# Shaping an antibody Fv against a hydrophobic patch on an HPr domain

Methionine, isoleucine, alanine and glycine offer a binder few side-chain hydrogen bonds, so recognizing them depends on close fit and exposed backbone. They dominate this largely helical site on an HPr domain-containing protein from Eubacteriales.

Target sequence: MIVKDIEVQVSDNGAHLIAMLVQLASQFKSKINIKKQDKMVNAKSIMGMMAIGLTPGQNIEVNIEGEDETAAAESIENYLHGSK

Starting Fv: VH: QVQLVQSGAELKKPGSSVKVSCKASGYTSDEVLFNWVKQAPGQGLEWIGRIYSGNDDTHYNQDFKDKATLTVDKSTNTAYMELSSLRSEDTAVYYCARLNDQLKVDWGQGTLVTVSS VL: DIQMTQSPSTLSASVGDRVTITCKASENVLYFLSWYQQKPGKAPKLLIYGATSLETGVPSRFSGSGSGTDFTLTISSLQPDDFATYYCGQILNVPMTFGQGTKVEVK

The two are predicted to dock like this:
């Protein structure tokens, strides 16, 4: 299980950010959860991600567990840090 | 059969409050993203806010944040919208709607709230 | 807030006509656009979700196209049951917003 605290640095608007993150998370077999404050949602669920919301400058906790957890964590962190 | 069933019509006096219910049934998931929408007589659709029954996350349209209060009872899968300090301009049909992960939207039948002296 | 602008506001048509309704978003909403039909005294009914996907039970004469900011609902051959008001709605951003509606009425 990988747990990372990540600052959202991607410059996309929050809605675009959520759509892209759900698409990215869905490419991996690992369980991926986003925790913000005391609330945790499945990063593969558009309902849950829209409910919690994300904006640039926020700090979030990403919990990743599965056989491809290392690749998933790297891909998600790179996206949220805006390295593309 | 998936359904959203709302409580019945309400006739209210100015200054009072009303609580409208929306019960979700027939869904495969216990968790529902409830949305509330206002339609004043002869008018279009105006989004009030939403509440996620999975964790009670709530978002309001800024125009309604001092008017509407959204709650959910996960044990009965029922959402509630309370409208406070009712005025004549609050007269409308109020819909609940569910958004799912496939981007489909299901609507309740609507609840007419009439505010008159 | 994302403004949704429908055209036209009112459309007079005859049975058999091809009907086209457009919806323009003030910002990119990707494919997070729905089309609804509403008849007097009834709740809105989902026709199209994800900009282009036809809801179960909706006749195939209805189709949706577009993405981003420009969307179109088409009725290929208008039927008597299709006289109604149509709304587009974006479901991506808070607040969720709707077009002002398009009334399709008997010519």
């Amino acid at each position: 299980m990988i747990v990372k605290d990540i600052e959202v640095q991607v410059s996309d608007n929050g809605a675009h950010l959520i759509a892209m993150l759900v698409q990215l998370a869905s490419q991996f077999k690992s369980k991926i959860n986003i925790k913000k404050q005391d609330k945790m949602v499945n990063a593969k669920s558009i309902m849950g991600m829209m409910a919690i919301g994300l904006t640039p400058g926020q700090n979030i906790e990403v919990n990743i567990e599965g056989e491809d957890e290392t690749a998933a964590a790297e891909s998600i962190e790179n996206y949220l840090h805006g390295s593309k | 059969q998936v359904q959203l069933v709302q409580s019945g019509a309400e006739l209210k006096k100015p200054g009072s409050s009303v609580k409208v219910s929306c019960k979700a049934s027939g869904y495969t998931s216990d968790e529902v993203l409830f949305n509330w929408v206002k339609q004043a007589p002869g008018q279009g659709l105006e989004w009030i806010g939403r509440i996620y029954s999975g964790n009670d996350d709530t978002h309001y349209n800024q125009d309604f944040k001092d008017k509407a209060t959204l709650t959910v009872d996960k044990s009965t899968n029922t959402a509630y919208m309370e409208l406070s300090s009712l005025r004549s301009e609050d007269t409308a049909v109020y819909y609940c709607a569910r958004l799912n992960d496939q981007l489909k939207v299901d609507w309740g039948q609507g609840t007419l709230v009439t505010v008159s002296s | 807030d994302i403004q949704m602008t429908q055209s036209p506001s009112t459309l007079s048509a005859s049975v058999g006509d091809r009907v086209t309704i457009t919806c323009k978003a003030s910002e990119n909403v990707l494919y997070f656009l729905s089309w609804y039909q509403q008849k007097p005294g009834k709740a809105p009914k989902l026709l199209i979700y994800g900009a282009t996907s036809l809801e179960t039970g909706v006749p195939s004469r209805f189709s949706g196209s577009g993405s981003g900011t420009d969307f179109t609902l088409t009725i290929s051959s208008l039927q008597p049951d299709d006289f109604a008001t149509y709304y587009c709605g974006q479901i991506l951003n808070v607040p969720m917003t709707f077009g002002q509606g398009t009334k399709v009425e008997v010519k």

All structures and effects on binding are computed, and none is measured in an assay. Numbering runs sequentially along each chain. Each step mutates the template, the best design so far.

## The heavy-chain loops and their neighbours

In step 1, introducing heavy-chain Tyr52Thr and Asp57Arg severely compromises predicted affinity. In the template, heavy-chain Tyr52 covers target Met47, Gly48 and Ala51, while heavy-chain Asp57 forms a salt bridge with target Lys39. The variant has no reliable pose, but ring loss and charge reversal are both plausible costs.

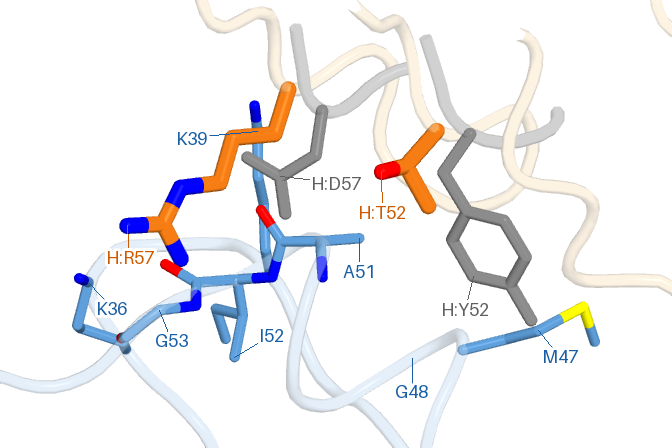
Heavy-chain Tyr52Thr and Asp57Arg are overlaid on the template pose, with old side chains gray, new ones orange and target residues, including Lys39 and Met47, blue. These views use one predicted model apiece and draw its polar contacts as dashes; only those that persist from model to model count as bonds in the text.

If the binder acquires heavy-chain Asn55Val and Asp101Tyr (step 2), the complex is predicted to be far less stable. Heavy-chain Asn55 lies against target Lys39, and heavy-chain Asp101 hydrogen-bonds to target Ser45 and the backbone of Ile46 and Met47. Tyrosine probably cannot reproduce that compact network, although its placement is uncertain.

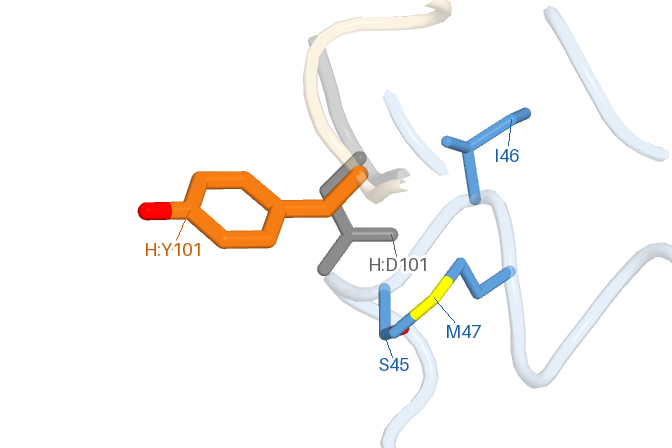
Heavy-chain Asp101Tyr is overlaid on the template pose beside target Ser45, Ile46 and Met47.

In step 3, heavy-chain Leu33Ile and Leu99Ile sharply decrease predicted affinity. The first leucine rests on target Met47, and the second grazes target Met47 and Met50. Branching nearer the backbone may spoil the fit, but no dependable pose confirms this.

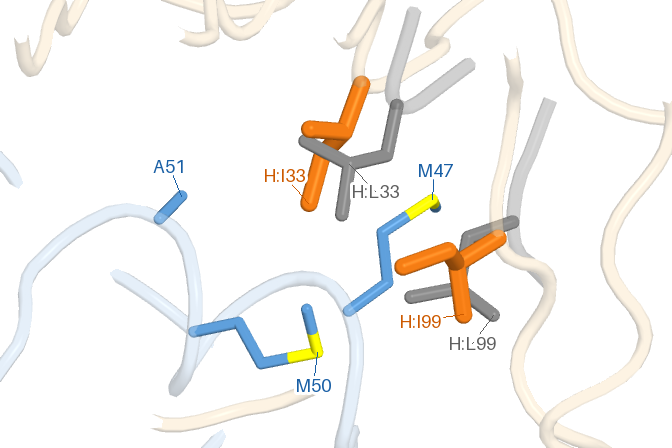
Heavy-chain Leu33Ile and Leu99Ile appear with target Met47, Met50 and Ala51.

Introduced in step 4, heavy-chain Asn100Ala and light-chain Ile91Phe give a much weaker predicted affinity. The asparagine only brushes target Ile46 and Met47, and the isoleucine target Met50. These marginal contacts do not explain the loss, and the new interface is unresolved.

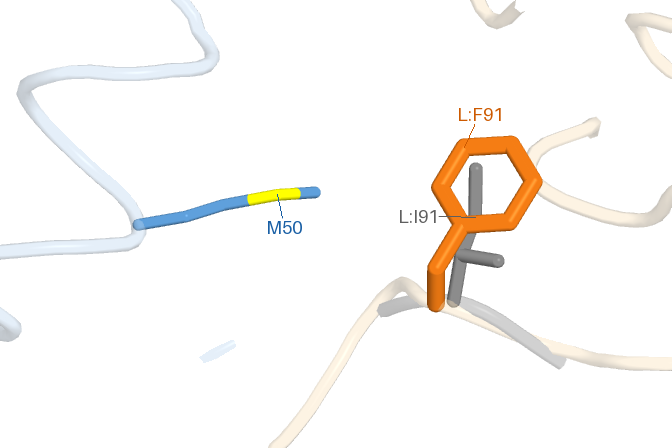
Light-chain Ile91Phe is overlaid on the template pose near target Met50.

With heavy-chain Leu33Ile and Asp56Glu (step 5), the complex is expected to be much less stable. The aspartate hardly reaches target Lys39, and the variant cannot be placed reliably. Its recurrence from step 3 casts suspicion on Leu33Ile, beside target Met47, without isolating it.

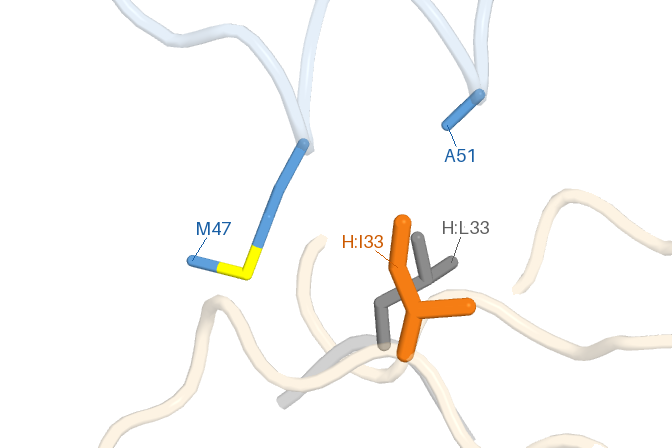
Heavy-chain Leu33Ile appears with target Met47 and Ala51.

## The light-chain edge and the central patch

In step 6, light-chain Leu30Phe and Ile91Val decrease predicted affinity. The leucine lies against target His16, where a rigid ring may fit less well, and valine shortens a side chain that scarcely reaches target Met50. The resulting geometry is uncertain.

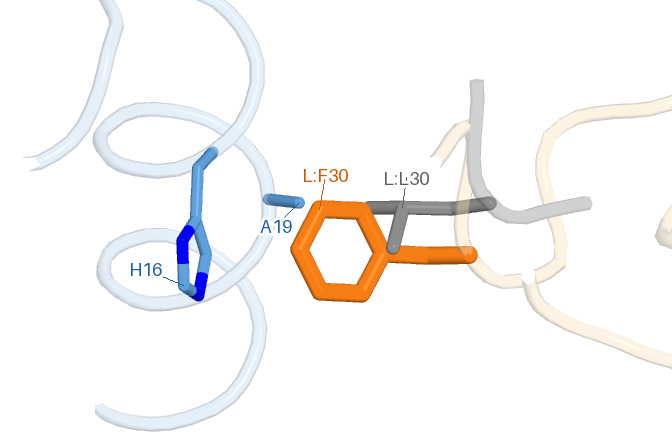
Light-chain Leu30Phe appears with target His16 and Ala19.

Introducing heavy-chain Asp101Tyr and light-chain Asn28Tyr (step 7) badly compromises modelled affinity. The carboxylate that binds the target backbone is again removed, while a bulky ring replaces the asparagine against target His16. No trustworthy pose emerges.

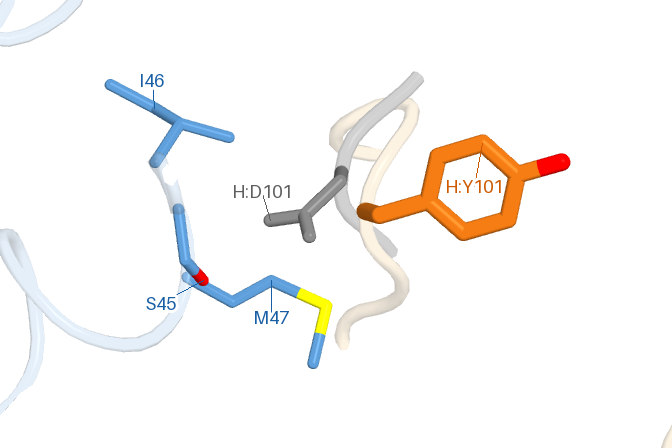
Heavy-chain Asp101Tyr appears with target Ser45, Ile46 and Met47.

If the binder takes heavy-chain Arg50Lys and Tyr52Ala (step 8), the predicted complex is far less stable. The arginine contacts target Met50 and hydrogen-bonds to its backbone, which the shorter lysine may not reach. Alanine removes the ring over target Gly48. The new contacts cannot be assigned.

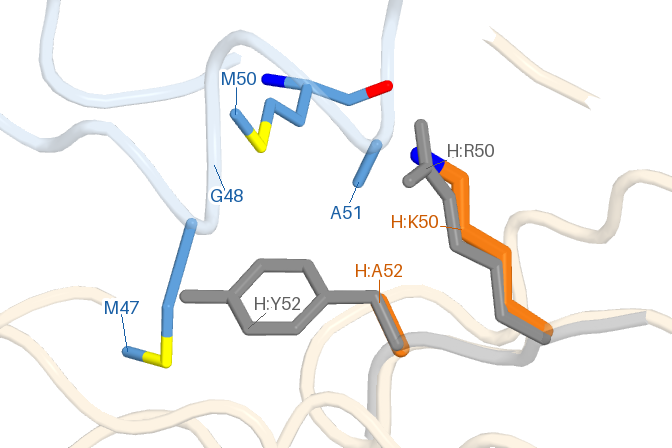
Heavy-chain Arg50Lys and Tyr52Ala are overlaid on the template pose beside target Met47, Gly48, Met50 and Ala51.

In step 9, heavy-chain Leu99Phe and light-chain Asn28Leu greatly decrease computed affinity. Phenylalanine may crowd target Met47 and Met50, and leucine removes a polar amide beside target His16. Without a settled pose, both explanations remain conjecture.

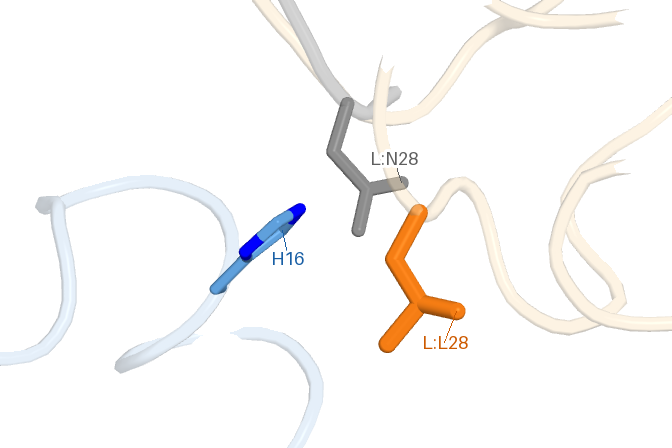
Light-chain Asn28Leu appears with target His16.

Introduced in step 10, heavy-chain Thr28Asp and light-chain Asn93Thr roughly conserve predicted affinity. Before and after, the heavy-chain position makes no persistent contact and the light-chain position only skims target Ala15, which probably explains the tolerance. The starting design remains the template.

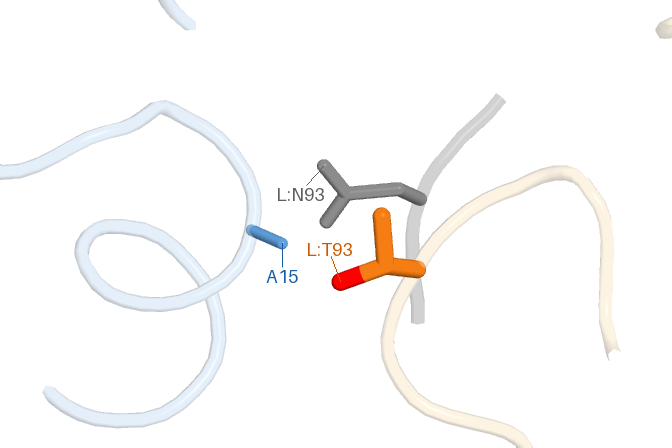
Light-chain Asn93Thr appears with target Ala15.

With heavy-chain Asn100Ser and light-chain Asn28Ala (step 11), the complex is expected to be less stable. Both side chains shrink, the first near target Ile46 and Met47, the second against target His16. The amides may support loop shape or contact, but the variant's placement is unclear.

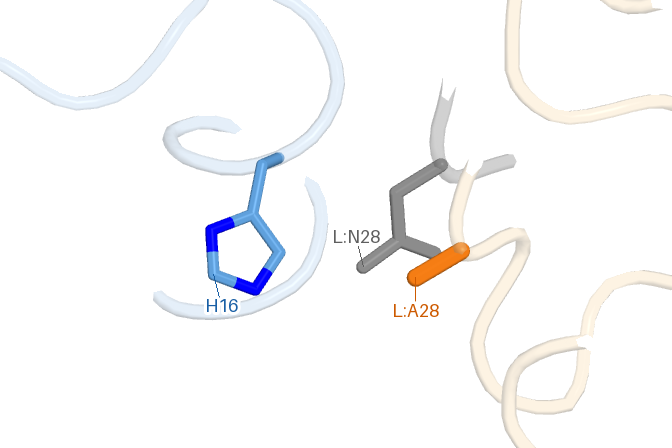
Light-chain Asn28Ala appears with target His16.

## Around target Met47 and Ala51

In step 12, heavy-chain Leu33Phe and light-chain Phe32Tyr increase predicted affinity, and both enter the template. Heavy-chain Phe33 keeps target Met47 and adds Met50 and Ala51, suggesting fuller coverage of the nonpolar surface. Light-chain Tyr32 retains target Ala19 and Ile46 but releases Met50. Neither mutation is tested alone.

Elsewhere, light-chain Glu27 gains a hydrogen bond to target Asn13, and light-chain Asn93 settles against target Ala15. Heavy-chain Arg50 loses its packing against target Met50, and heavy-chain Asp101 disengages from target Ser45.

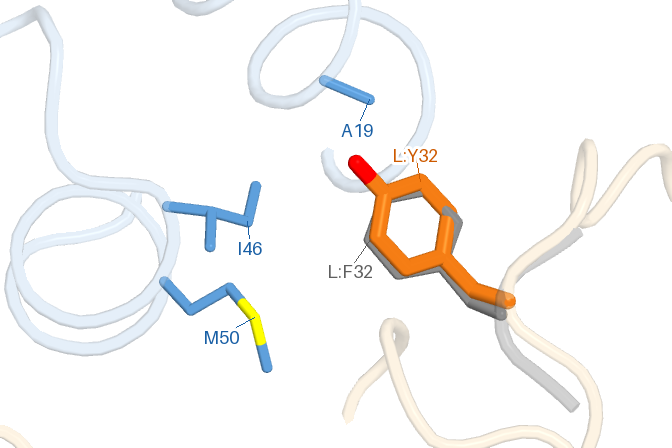
Light-chain Phe32Tyr appears with target Ala19, Ile46 and Met50.

Introducing heavy-chain Phe33Ile and His59Phe (step 13) severely compromises predicted affinity. Isoleucine removes the newly acquired ring, and phenylalanine cannot make the histidine's hydrogen bond to the backbone of target Ala51. Either loss could matter, and no clear binding mode remains.

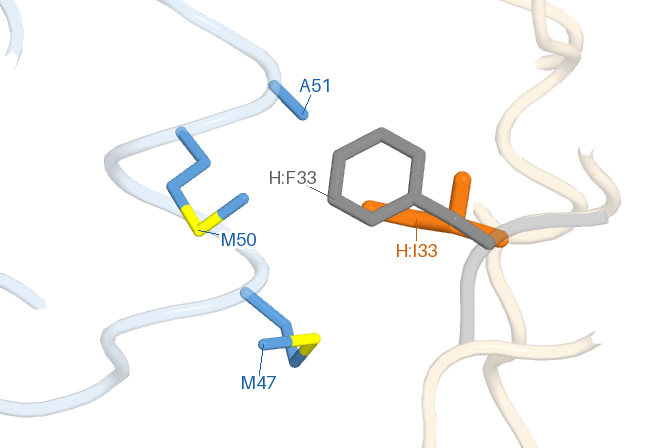
Heavy-chain Phe33Ile is overlaid on the template pose beside target Met47, Met50 and Ala51.

If the binder acquires heavy-chain Tyr52Phe and Asn55Trp (step 14), the complex is predicted to be far more stable, and both are carried forward. Heavy-chain Phe52 still covers target Met47, Gly48 and Ala51, so the hydroxyl appears dispensable. Where asparagine only grazes target Lys39, Val41 and Ala51, tryptophan packs against them and reaches Ile52.

Heavy-chain Asp101 recovers hydrogen bonds to target Ser45 and the Ile46 backbone. Heavy-chain Arg50 loses its backbone hydrogen bond, and heavy-chain Asp57 its salt bridge. Broader nonpolar burial and the restored bonds plausibly outweigh these losses, though the gain belongs to the pair.

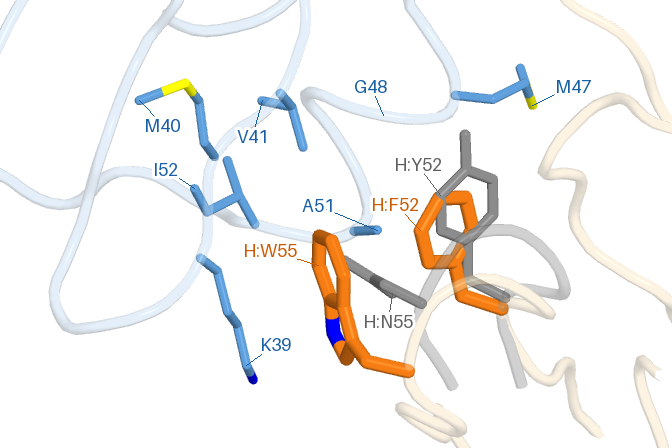
Heavy-chain Tyr52Phe and Asn55Trp appear with target Lys39, Val41, Met47, Gly48, Ala51 and Ile52.

## CDR-H3 and the heavy-chain rim

In step 15, heavy-chain Leu99Val and Asp101Thr sharply decrease predicted affinity. Valine preserves the contact with target Met47. Threonine still touches target Ser45 and Met47 but makes none of the aspartate's hydrogen bonds, suggesting that packing alone is insufficient here.

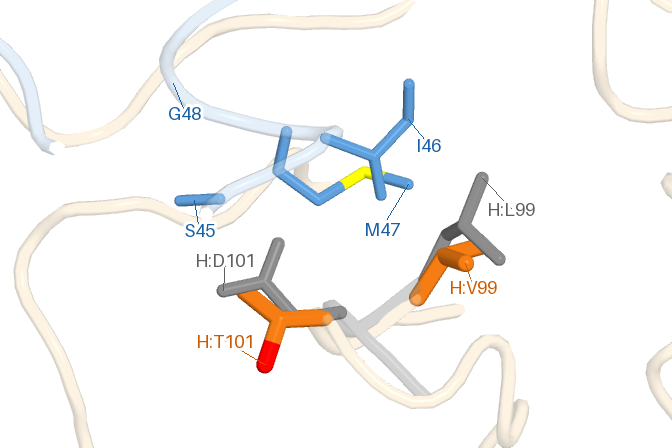
Heavy-chain Leu99Val and Asp101Thr appear with target Ser45, Ile46 and Met47.

Introduced in step 16, heavy-chain Asp101Phe and light-chain Tyr32His give a much weaker modelled affinity. Phenylalanine lacks the aspartate's hydrogen-bond acceptors, and histidine offers target Ala19 and Ile46 a smaller, more polar ring. Both may contribute, although the pose is undetermined.

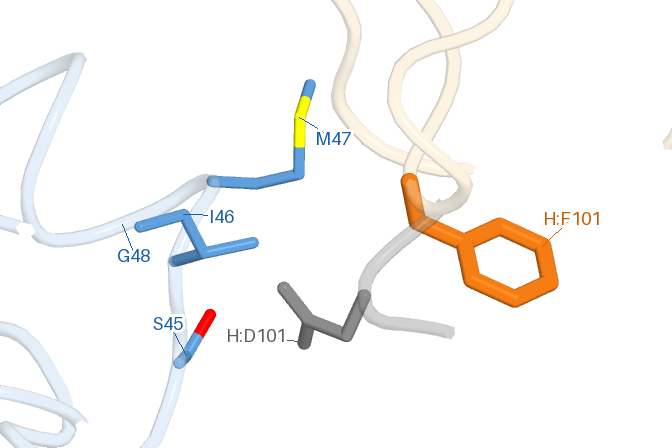
Heavy-chain Asp101Phe appears with target Ser45, Ile46 and Met47.

With heavy-chain Leu99His and Leu103Ile (step 17), the complex is expected to be less stable. The first position still meets target Met47, and the second still brushes target Ile46 and Met47. These unchanged contacts do not explain the decline.

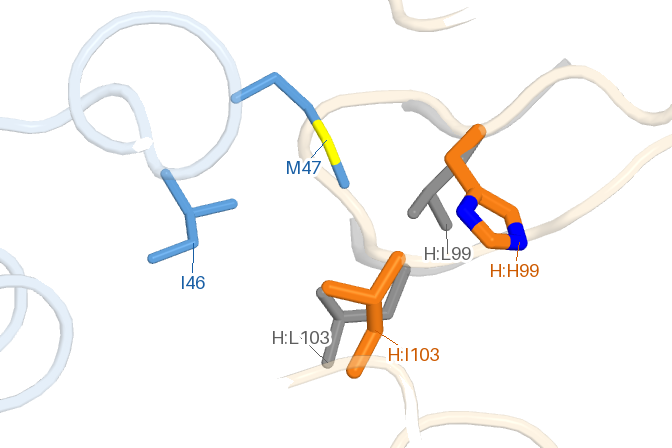
Heavy-chain Leu99His and Leu103Ile appear with target Ile46 and Met47.

In step 18, heavy-chain Glu31Asn and Asp57Glu increase predicted affinity, and both are kept. Heavy-chain Asn31 lightly touches target Ser45 and Met47, where glutamate has no lasting contact. Heavy-chain Glu57 packs against target Ala51, which the shorter aspartate only grazes. Either closer approach may help.

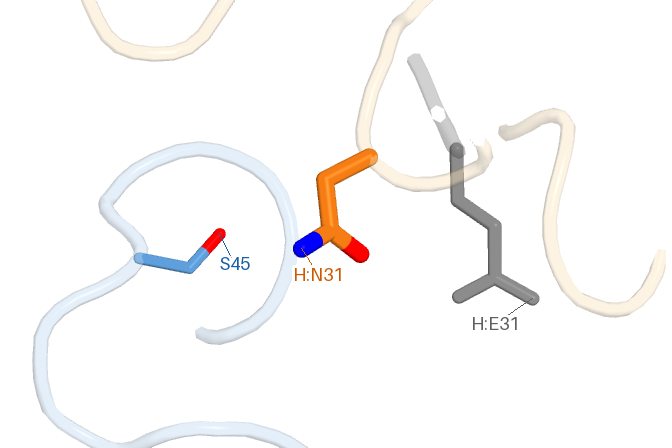
Heavy-chain Glu31Asn appears with target Ser45.

## The interface as a whole

The best design comes from step 18 and is predicted to bind far better than the start. It carries heavy-chain Glu31Asn, Leu33Phe, Tyr52Phe, Asn55Trp and Asp57Glu, with light-chain Phe32Tyr.

Final Fv: VH: QVQLVQSGAELKKPGSSVKVSCKASGYTSDNVFFNWVKQAPGQGLEWIGRIFSGWDETHYNQDFKDKATLTVDKSTNTAYMELSSLRSEDTAVYYCARLNDQLKVDWGQGTLVTVSS VL: DIQMTQSPSTLSASVGDRVTITCKASENVLYYLSWYQQKPGKAPKLLIYGATSLETGVPSRFSGSGSGTDFTLTISSLQPDDFATYYCGQILNVPMTFGQGTKVEVK

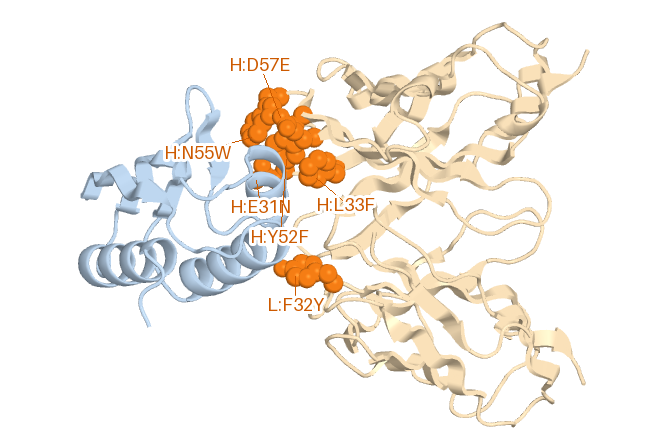
The final complex shows the target in pale blue and the binder in pale orange, with side chains that differ from the start as orange spheres.

The predictions favor aromatic side chains at heavy-chain positions 33, 52 and 55, which converge on target Ala51 and together cover Met47, Met50, Val41 and Ile52. Beside them, they favor a short carboxylate, heavy-chain Asp101, bonded to target Ser45 and the Ile46 and Met47 backbone. Heavy-chain Leu99 and Glu57 complete the packing. On the light chain, Tyr32 supplies a ring against target Ala19 and Ile46, polar Asn28 and aliphatic Leu30 meet target His16, and Leu92 covers target Ala15.

Because mutations come in pairs, individual preferences remain inferences. The predictions argue most consistently against replacing heavy-chain Asp101, placing isoleucine at heavy-chain position 33 or removing the ring at heavy-chain position 52. Every variant that replaces heavy-chain Leu99 or Asn100, or light-chain Asn28 or Ile91, also fares worse. The salt bridge to target Lys39 appears expendable when broad aromatic coverage and the aspartate's hydrogen bonds are in place.